# Mutations at the interface between a minibinder and a head-tail adaptor protein

The surface that the minibinder covered on its target, a head-tail adaptor protein, was formed by β-strands and adjoining loops, with exposed aromatic rings lying among positively charged side chains.

Target sequence: MNTRKMTERITFFSKTGKQNEDGETIEPISTDVYSCWAEVSGMTVRDFKTLSGLETGKDTKVFVIRYHPKPPFDNSMYIRFRGTDYKITEIHVDHADKEYISVKAITI

Starting binder sequence: MKKLSEKEFEKEFEKYKRRLRYYLRREDFEKAYKVIDEFAEEYGDSMDPEKFQKYEDRLMREYLRKEKRYERREARRR

Structure prediction before any mutation:
């Protein structure tokens, strides 16, 4: 009855930058790592526990996906959702109930 | 991968379920979860997301029931 509906497709990807001989970063290479269905919700700065008056103007989303005991993604990665890239800021794995993983990410 | 009829898909799903149960009986939870991972990789993009979730849920429910029972048993130190 209260089963989450994970109907949005997302892709976790990494970016690897190379530097030329002058130390300048050449175009980063994006590598897709993991794709899955997710439930997506928005979160504003005002919903944060500490409302310190910081206003980023950036959209923060929470992506809820199915539990994975060894997730193939981590906090250094990004999410592509409906053509927009998000930087992962927090990953919470429910190791107790093992039902879901919650991933917070903010638009780049 | 070729698109499967509903009957052919149900047949393939039963194969995944049997493999899952084999590893669960052996309490090999790493390999048991790998079976679910393989199912998701094979079919996750190829069907309606709600339909996929229902089949994935059926496999995950079996996995979690056994895995949680195992963890409770080990915590009690019989």
């Amino acid at each position: 009855m209260n089963t989450r509906k994970m109907t949005e497709r997302i892709t976790f990807f990494s970016k690897t930058g190379k530097q030329n001989e002058d130390g300048e970063t050449i175009e980063p290479i994006s590598t897709d790592v993991y794709s899955c269905w997710a439930e997506v919700s928005g979160m504003t700065v005002r919903d944060f526990k500490t409302l310190s008056g910081l206003e980023t103007g950036k959209d923060t989303k929470v992506f809820v996906i199915r539990y994975h005991p060894k997730p193939p993604f981590d906090n250094s990665m990004y999410i592509r959702f409906r053509g927009t890239d998000y930087k992962i800021t927090e990953i919470h794995v429910d190791h107790a109930d093992k039902e879901y993983i919650s991933v917070k990410a903010i638009t780049i | 991968m070729k698109k499967l009829s509903e009957k052919e898909f149900e047949k393939e799903f039963e194969k995944y379920k049997r493999r899952l149960r084999y590893y669960l009986r052996r309490e090999d939870f790493e390999k048991a979860y790998k079976v679910i991972d393989e199912f998701a990789e094979e079919y996750g993009d190829s069907m309606d997301p709600e339909k996929f979730q229902k089949y994935e849920d059926r496999l995950m429910r079996e996995y979690l029931r056994k895995e949680k029972r195992y963890e409770r048993r080990e915590a009690r130190r019989r």

Binder helix 2 lay against target H68 and P69, and the following loop reached target R9 and W37. Helix 3 ran from target M6 and T7 past R66 to K98. All structures and effects described here came from computational prediction, not from measurement. Each mutant was made from, and compared with, the best design so far, termed the working design. Mutations always refer to the binder.

## 1. D37Y/D57H

With D37Y/D57H, computed binding went down sharply. Binder D37 had hydrogen-bonded to target H68, and binder D57 had formed a salt bridge with target R66. The mutant could not be placed reliably on the target, perhaps because bulky rings were poor substitutes for small acids.

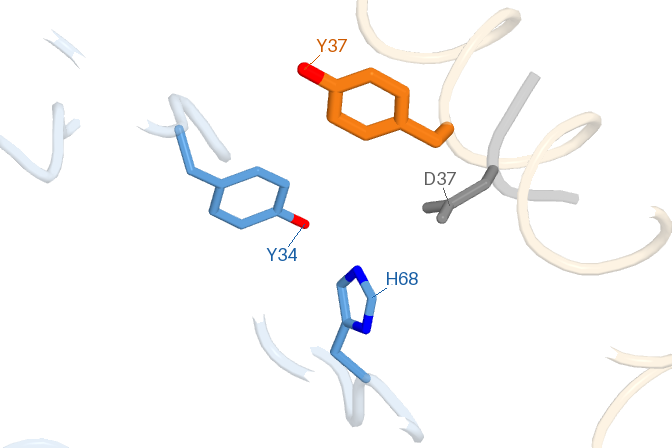
D37Y beside target Y34 and H68, with the old side chain in gray, the new one in orange and target residues in blue. Here and below, any dashes link polar atoms that lie close in one sampled model; the description keeps to bonds found in a majority of the models.

## 2. Y33F/D45E

Y33F/D45E raised computed binding and became the working design. Binder F33 still rested on target H68 and P69, though it lacked the tyrosine's hydrogen bond to the backbone of target Y67. Binder E45 kept the salt bridge to target R9 and also packed against it, plausibly through its extra methylene. Either mutation could have supplied the gain.

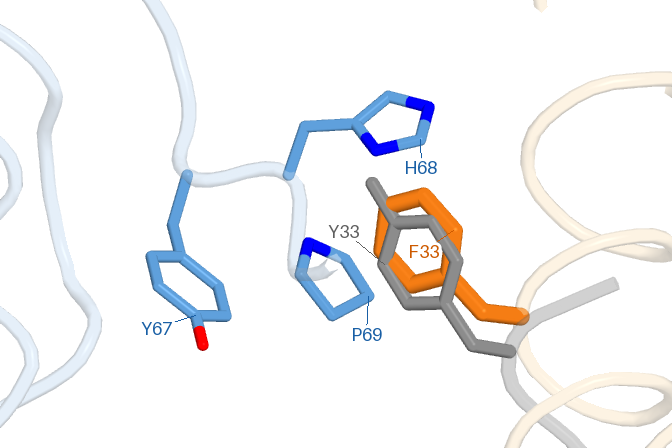
Y33F with target Y67, H68 and P69.

## 3. E30F/F33L/E71W

Computed binding fell steeply for E30F/F33L/E71W, and no dependable arrangement of the complex emerged. Beforehand, binder E30 had only grazed target K70, whereas binder F33 had covered target H68 and P69, and binder E71 had paired with target K98. Losing either that ring or that charge pair may have contributed.

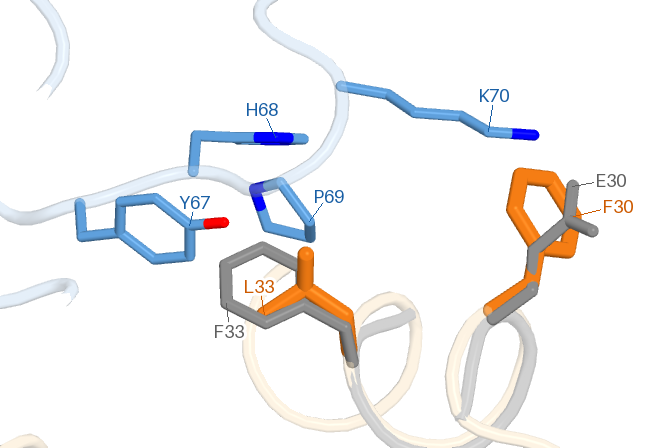
F33L and E30F laid onto the earlier pose, near target Y67, H68, P69 and K70.

## 4. E45W/E50Q

E45W/E50Q sent computed binding far down and left the binder's placement uncertain. Binder E50 had leaned on target K5, while binder E45 had been salt-bridged to target R9. Tryptophan cannot form that bridge, and removing both acids probably weakened attraction to this basic patch.

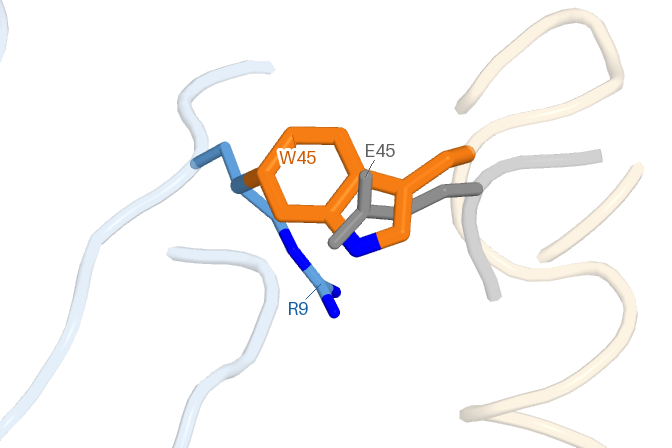
E45W next to target R9.

## 5. E45D/Q53V

A large drop in computed binding followed E45D/Q53V, with no trustworthy model of the complex. Binder Q53 had packed against target M6 and hydrogen-bonded to its backbone, a bond that a valine side chain cannot make. Shortening binder E45 may also have cost its packing against target R9.

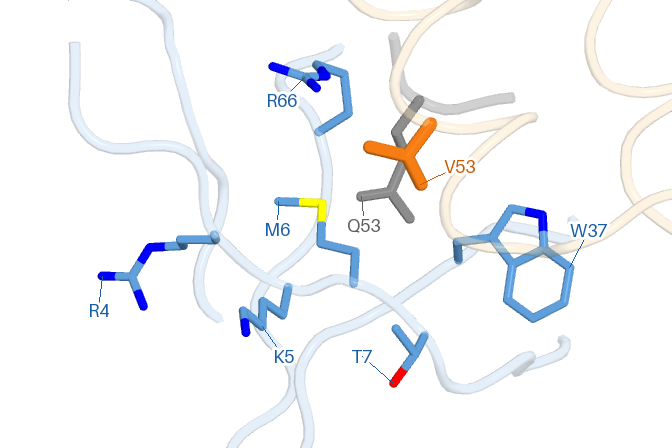
Q53V among target M6, T7, W37 and R66.

## 6. F52M/R61V

For F52M/R61V, computed binding went down, and the binder sat differently on the target. Binder F52 had lain against target W37, but M52 found no lasting partner. Binder position 61 had none before or after, so the loss of aromatic packing was the likelier, though unisolated, cause.

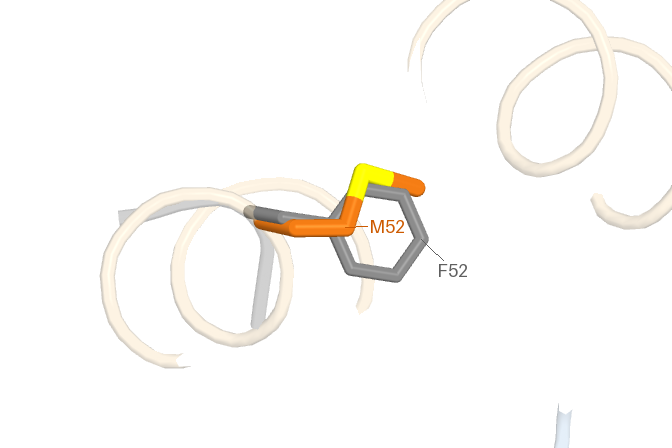
F52M, with the old binder laid onto the new pose and no target residue close enough to draw.

## 7. Q53N/E74Q

Computed binding went up with Q53N/E74Q, and both mutations were carried forward. The shorter binder N53 kept the hydrogen bond to the backbone of target M6 while giving up packing against that residue. Binder position 74 made no sustained contact in either form. A compact amide may have fitted better, but the contacts alone did not explain the gain.

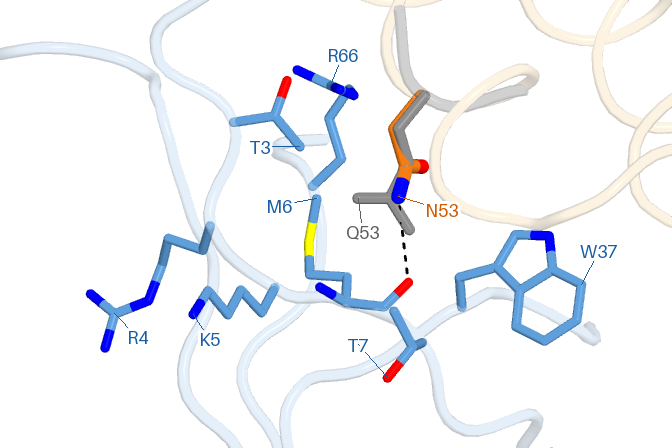
Q53N near target M6, T7, W37 and R66.

## 8. D37A/E45D/E56M

D37A/E45D/E56M lowered computed binding greatly, leaving no credible placement. The mutations removed the binder carboxylate bonded to target H68, shortened the acid facing target R9 and took away a salt-bridge partner of target R66. Their separate costs could not be resolved.

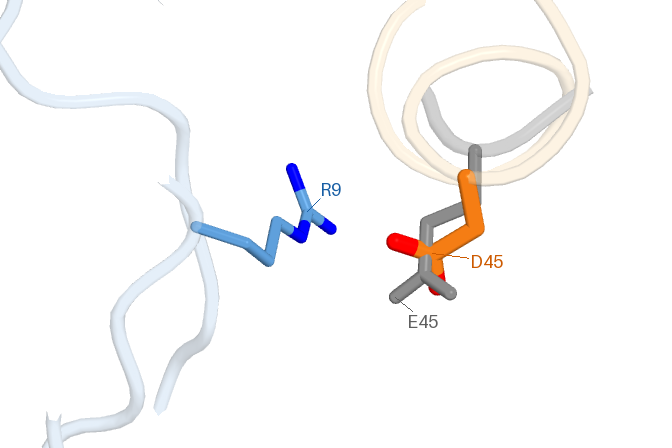
E45D beside target R9.

## 9. E41Q

The single mutation E41Q increased computed binding and was retained. Neither side chain touched the target consistently, and binder D37 lost its hydrogen bond to target H68, so the contacts offered no explanation. Removing a charge from an acidic stretch of helix 2 might have eased repulsion within the binder.

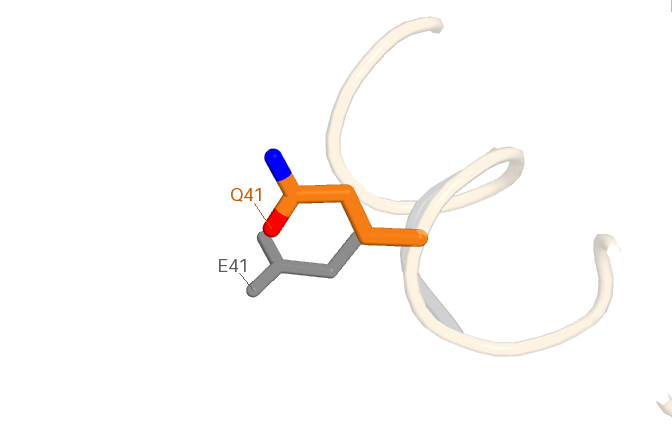
E41Q, with no target residue near enough to be drawn.

## 10. E45N/D57E/K68Q

E45N/D57E/K68Q brought computed binding down markedly. Salt bridges gave way to glancing contacts, binder N45 merely brushing target R9 and W37, and binder E57 scarcely meeting target R66. Binder Q68 lost the lysine's hydrogen bond to the backbone of target D97 and its packing on target K98. That E57 kept its charge yet lost its bridge suggested that side-chain length also mattered.

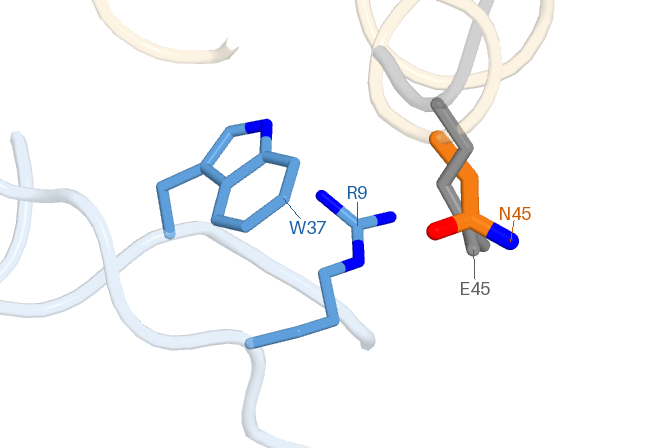
E45N with target R9 and W37.

## 11. E50D

E50D left computed binding essentially unchanged and was not adopted. Binder E50 had rested against target T7, whereas D50 only skimmed target K5 and T7. This packing apparently contributed little.

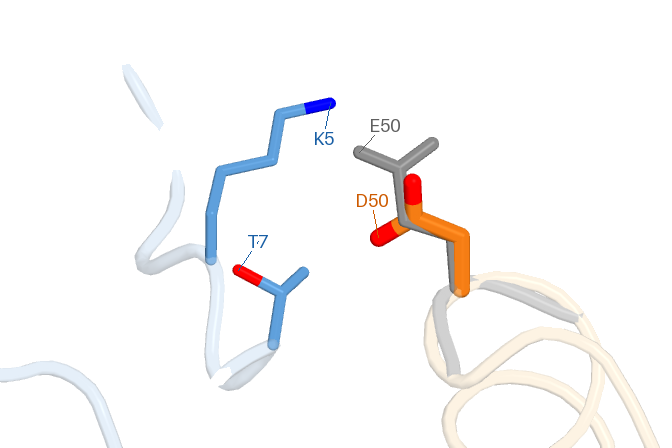
E50D near target K5 and T7.

## 12. N53M

With N53M, computed binding declined. Binder N53 had hydrogen-bonded to the backbone of target M6 and, through its own backbone, to target R66. Methionine offered only packing against M6, and binder E56 also stopped packing on R66. Nonpolar contact therefore seemed an inadequate replacement for the hydrogen bonds.

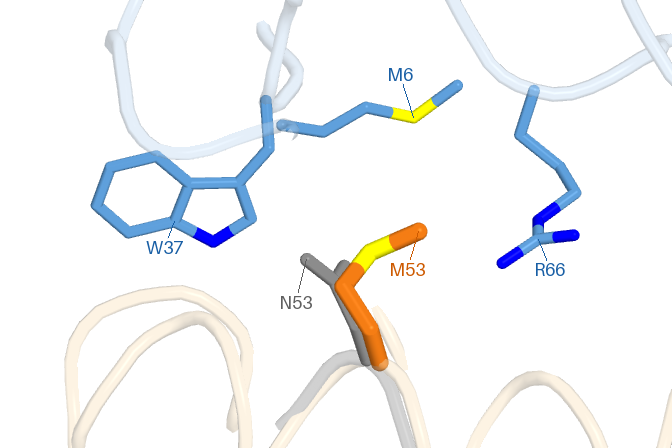
N53M among target M6, W37 and R66.

## 13. F33Y/N53Q

Restoring two starting residues through F33Y/N53Q drove computed binding far down. Binder Y33 packed on target H68 and P69 as phenylalanine had. Binder Q53 kept the bond to the backbone of target M6 and packed against that residue, but lacked the hydrogen bond to target R66. The result supported F33 and N53 as a pair, although the contact changes were modest for so large a fall.

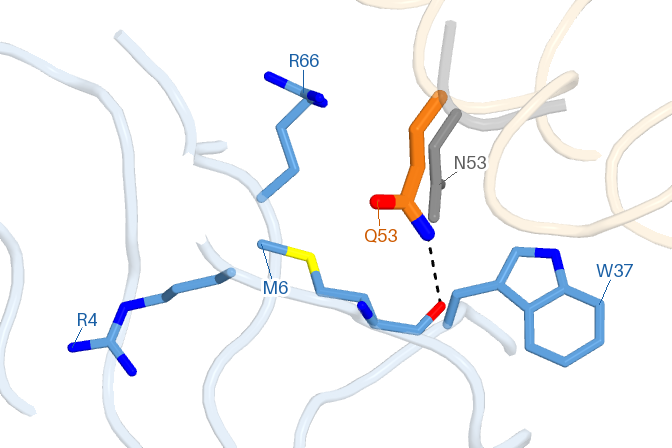
N53Q with target R4, M6, W37 and R66.

## 14. F33W/E45D/E56Y

Computed binding dropped heavily with F33W/E45D/E56Y. Binder W33 still lay on target H68 and P69, while binder D45 kept its salt bridge to target R9 without the packing. Binder Y56 stayed against target R66, exchanging the salt bridge for a hydrogen bond to the backbone of target Y67. Target R66 also lost its hydrogen bond with binder N53 and its packing with binder M60, suggesting that the larger rings had disturbed the neighbouring fit.

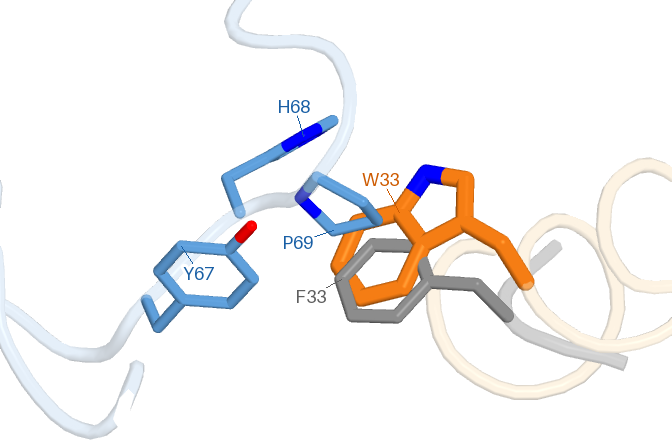
F33W beside target Y67, H68 and P69.

## 15. P49T

P49T alone cut computed binding severely, and the binder could no longer be positioned with confidence. Binder P49, near the beginning of helix 3, had nestled against target T7 and W37. Its rigid ring probably both supplied nonpolar contact and shaped the start of the helix, roles poorly served by the more polar, flexible threonine.

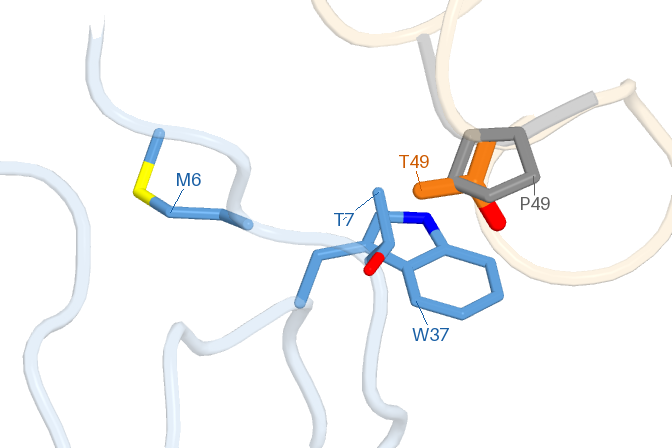
P49T laid onto the earlier pose, with target M6, T7 and W37.

## 16. E10R/A40E/E56M

E10R/A40E/E56M moved computed binding up and became the working design. Where binder A40 had made no persistent contact, E40 formed a salt bridge with target R9 and packed against target C36. Binder M56 preserved packing on target R66 without the salt bridge, and binder position 10 remained outside the interface.

Elsewhere, binder D37 regained its hydrogen bond to target H68 and packed against it, and binder Q41 settled on target Y34. Fuller engagement of helix 2 was a plausible source of the gain, although no mutation was tested alone.

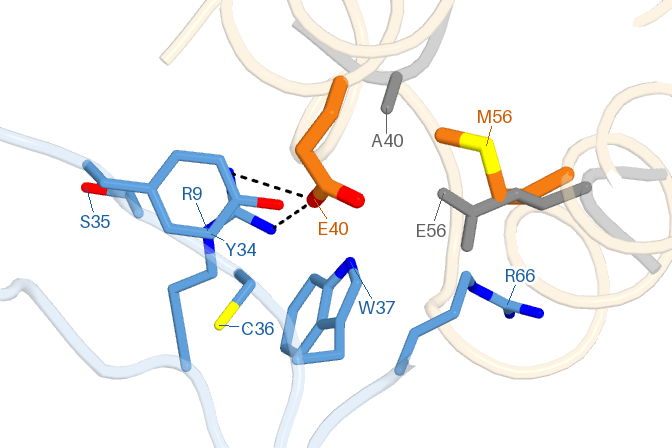
A40E and E56M with target R9, Y34, C36, W37 and R66.

## 17. K34A/N53M

After K34A/N53M, computed binding went down. Binder position 34 did not engage the target in either form. Binder M53 packed against target W37 but forfeited the asparagine's hydrogen bonds to target R66 and the M6 backbone, consistent with the earlier decline for N53M alone.

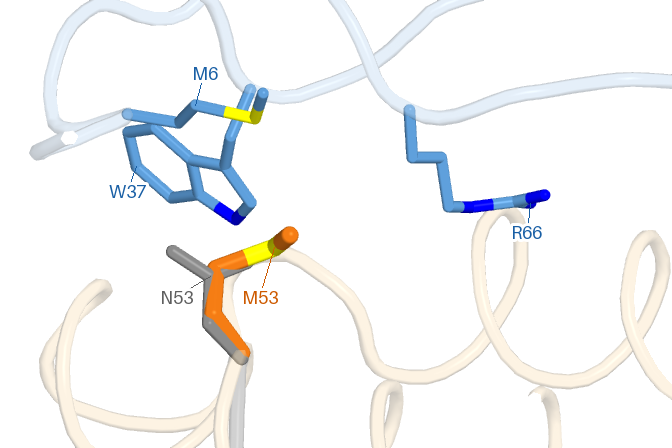
N53M near target M6, W37 and R66.

## 18. E50D/F52I

E50D/F52I reduced computed binding. Binder position 50 stayed in marginal contact with target T7, and binder I52 still met target W37, but binder D37 no longer packed on target H68. Since E50D had been neutral in an earlier background, the likelier cause was branched isoleucine replacing the flat phenylalanine ring.

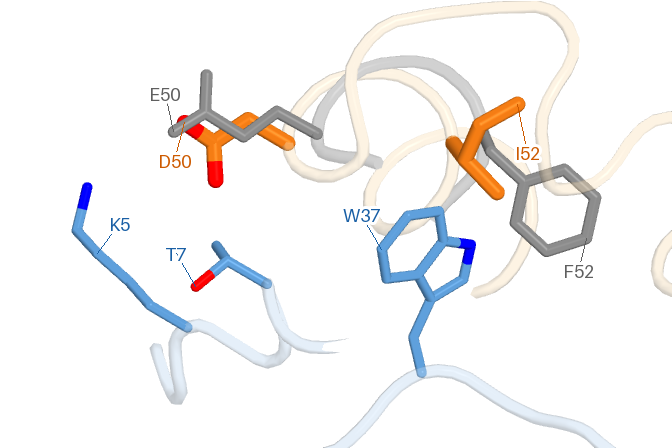
F52I and E50D with target K5, T7 and W37.

## The final design and the target's preferences

The best design was mutant 16, which carried E10R/Y33F/A40E/E41Q/D45E/Q53N/E56M/E74Q relative to the start. Its computed binding was far above that of the starting binder, and its interface was predicted with confidence.

Final binder sequence: MKKLSEKEFRKEFEKYKRRLRYYLRREDFEKAFKVIDEFEQEYGESMDPEKFNKYMDRLMREYLRKEKRYERRQARRR

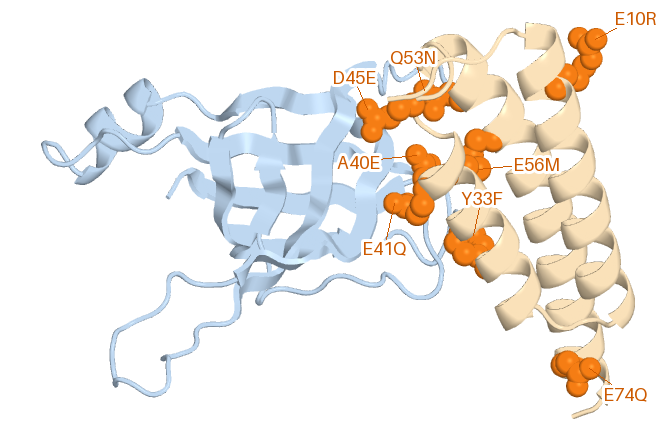
The whole final complex, with the target in pale blue, the binder in pale orange and side chains that differ from the start as orange spheres.

The predictions favored a binder that covered the target's rings with nonpolar side chains and met its basic residues with well-placed acids. On the binder, P49 and F52 covered target W37, while F33 and D37 engaged target H68. Glutamates at binder positions 40 and 45 paired with target R9, and the backbone of binder G44 bonded to target W37. Binder D57, M56 and M60 surrounded target R66 with charge and nonpolar packing, as binder E67, E71 and L64 did for target K98.

Single mutations gave the clearest support to proline at binder position 49, a small hydrogen-bonding amide at 53 and neutral glutamine at 41, which finally contacted target Y34 and the S35 backbone. The predictions disfavored threonine at 49 and methionine at 53. With less certainty, because the mutations came in combination, they also argued against replacing phenylalanine at 33 or 52, shortening or neutralizing E45, and exchanging the aspartates at 37 and 57.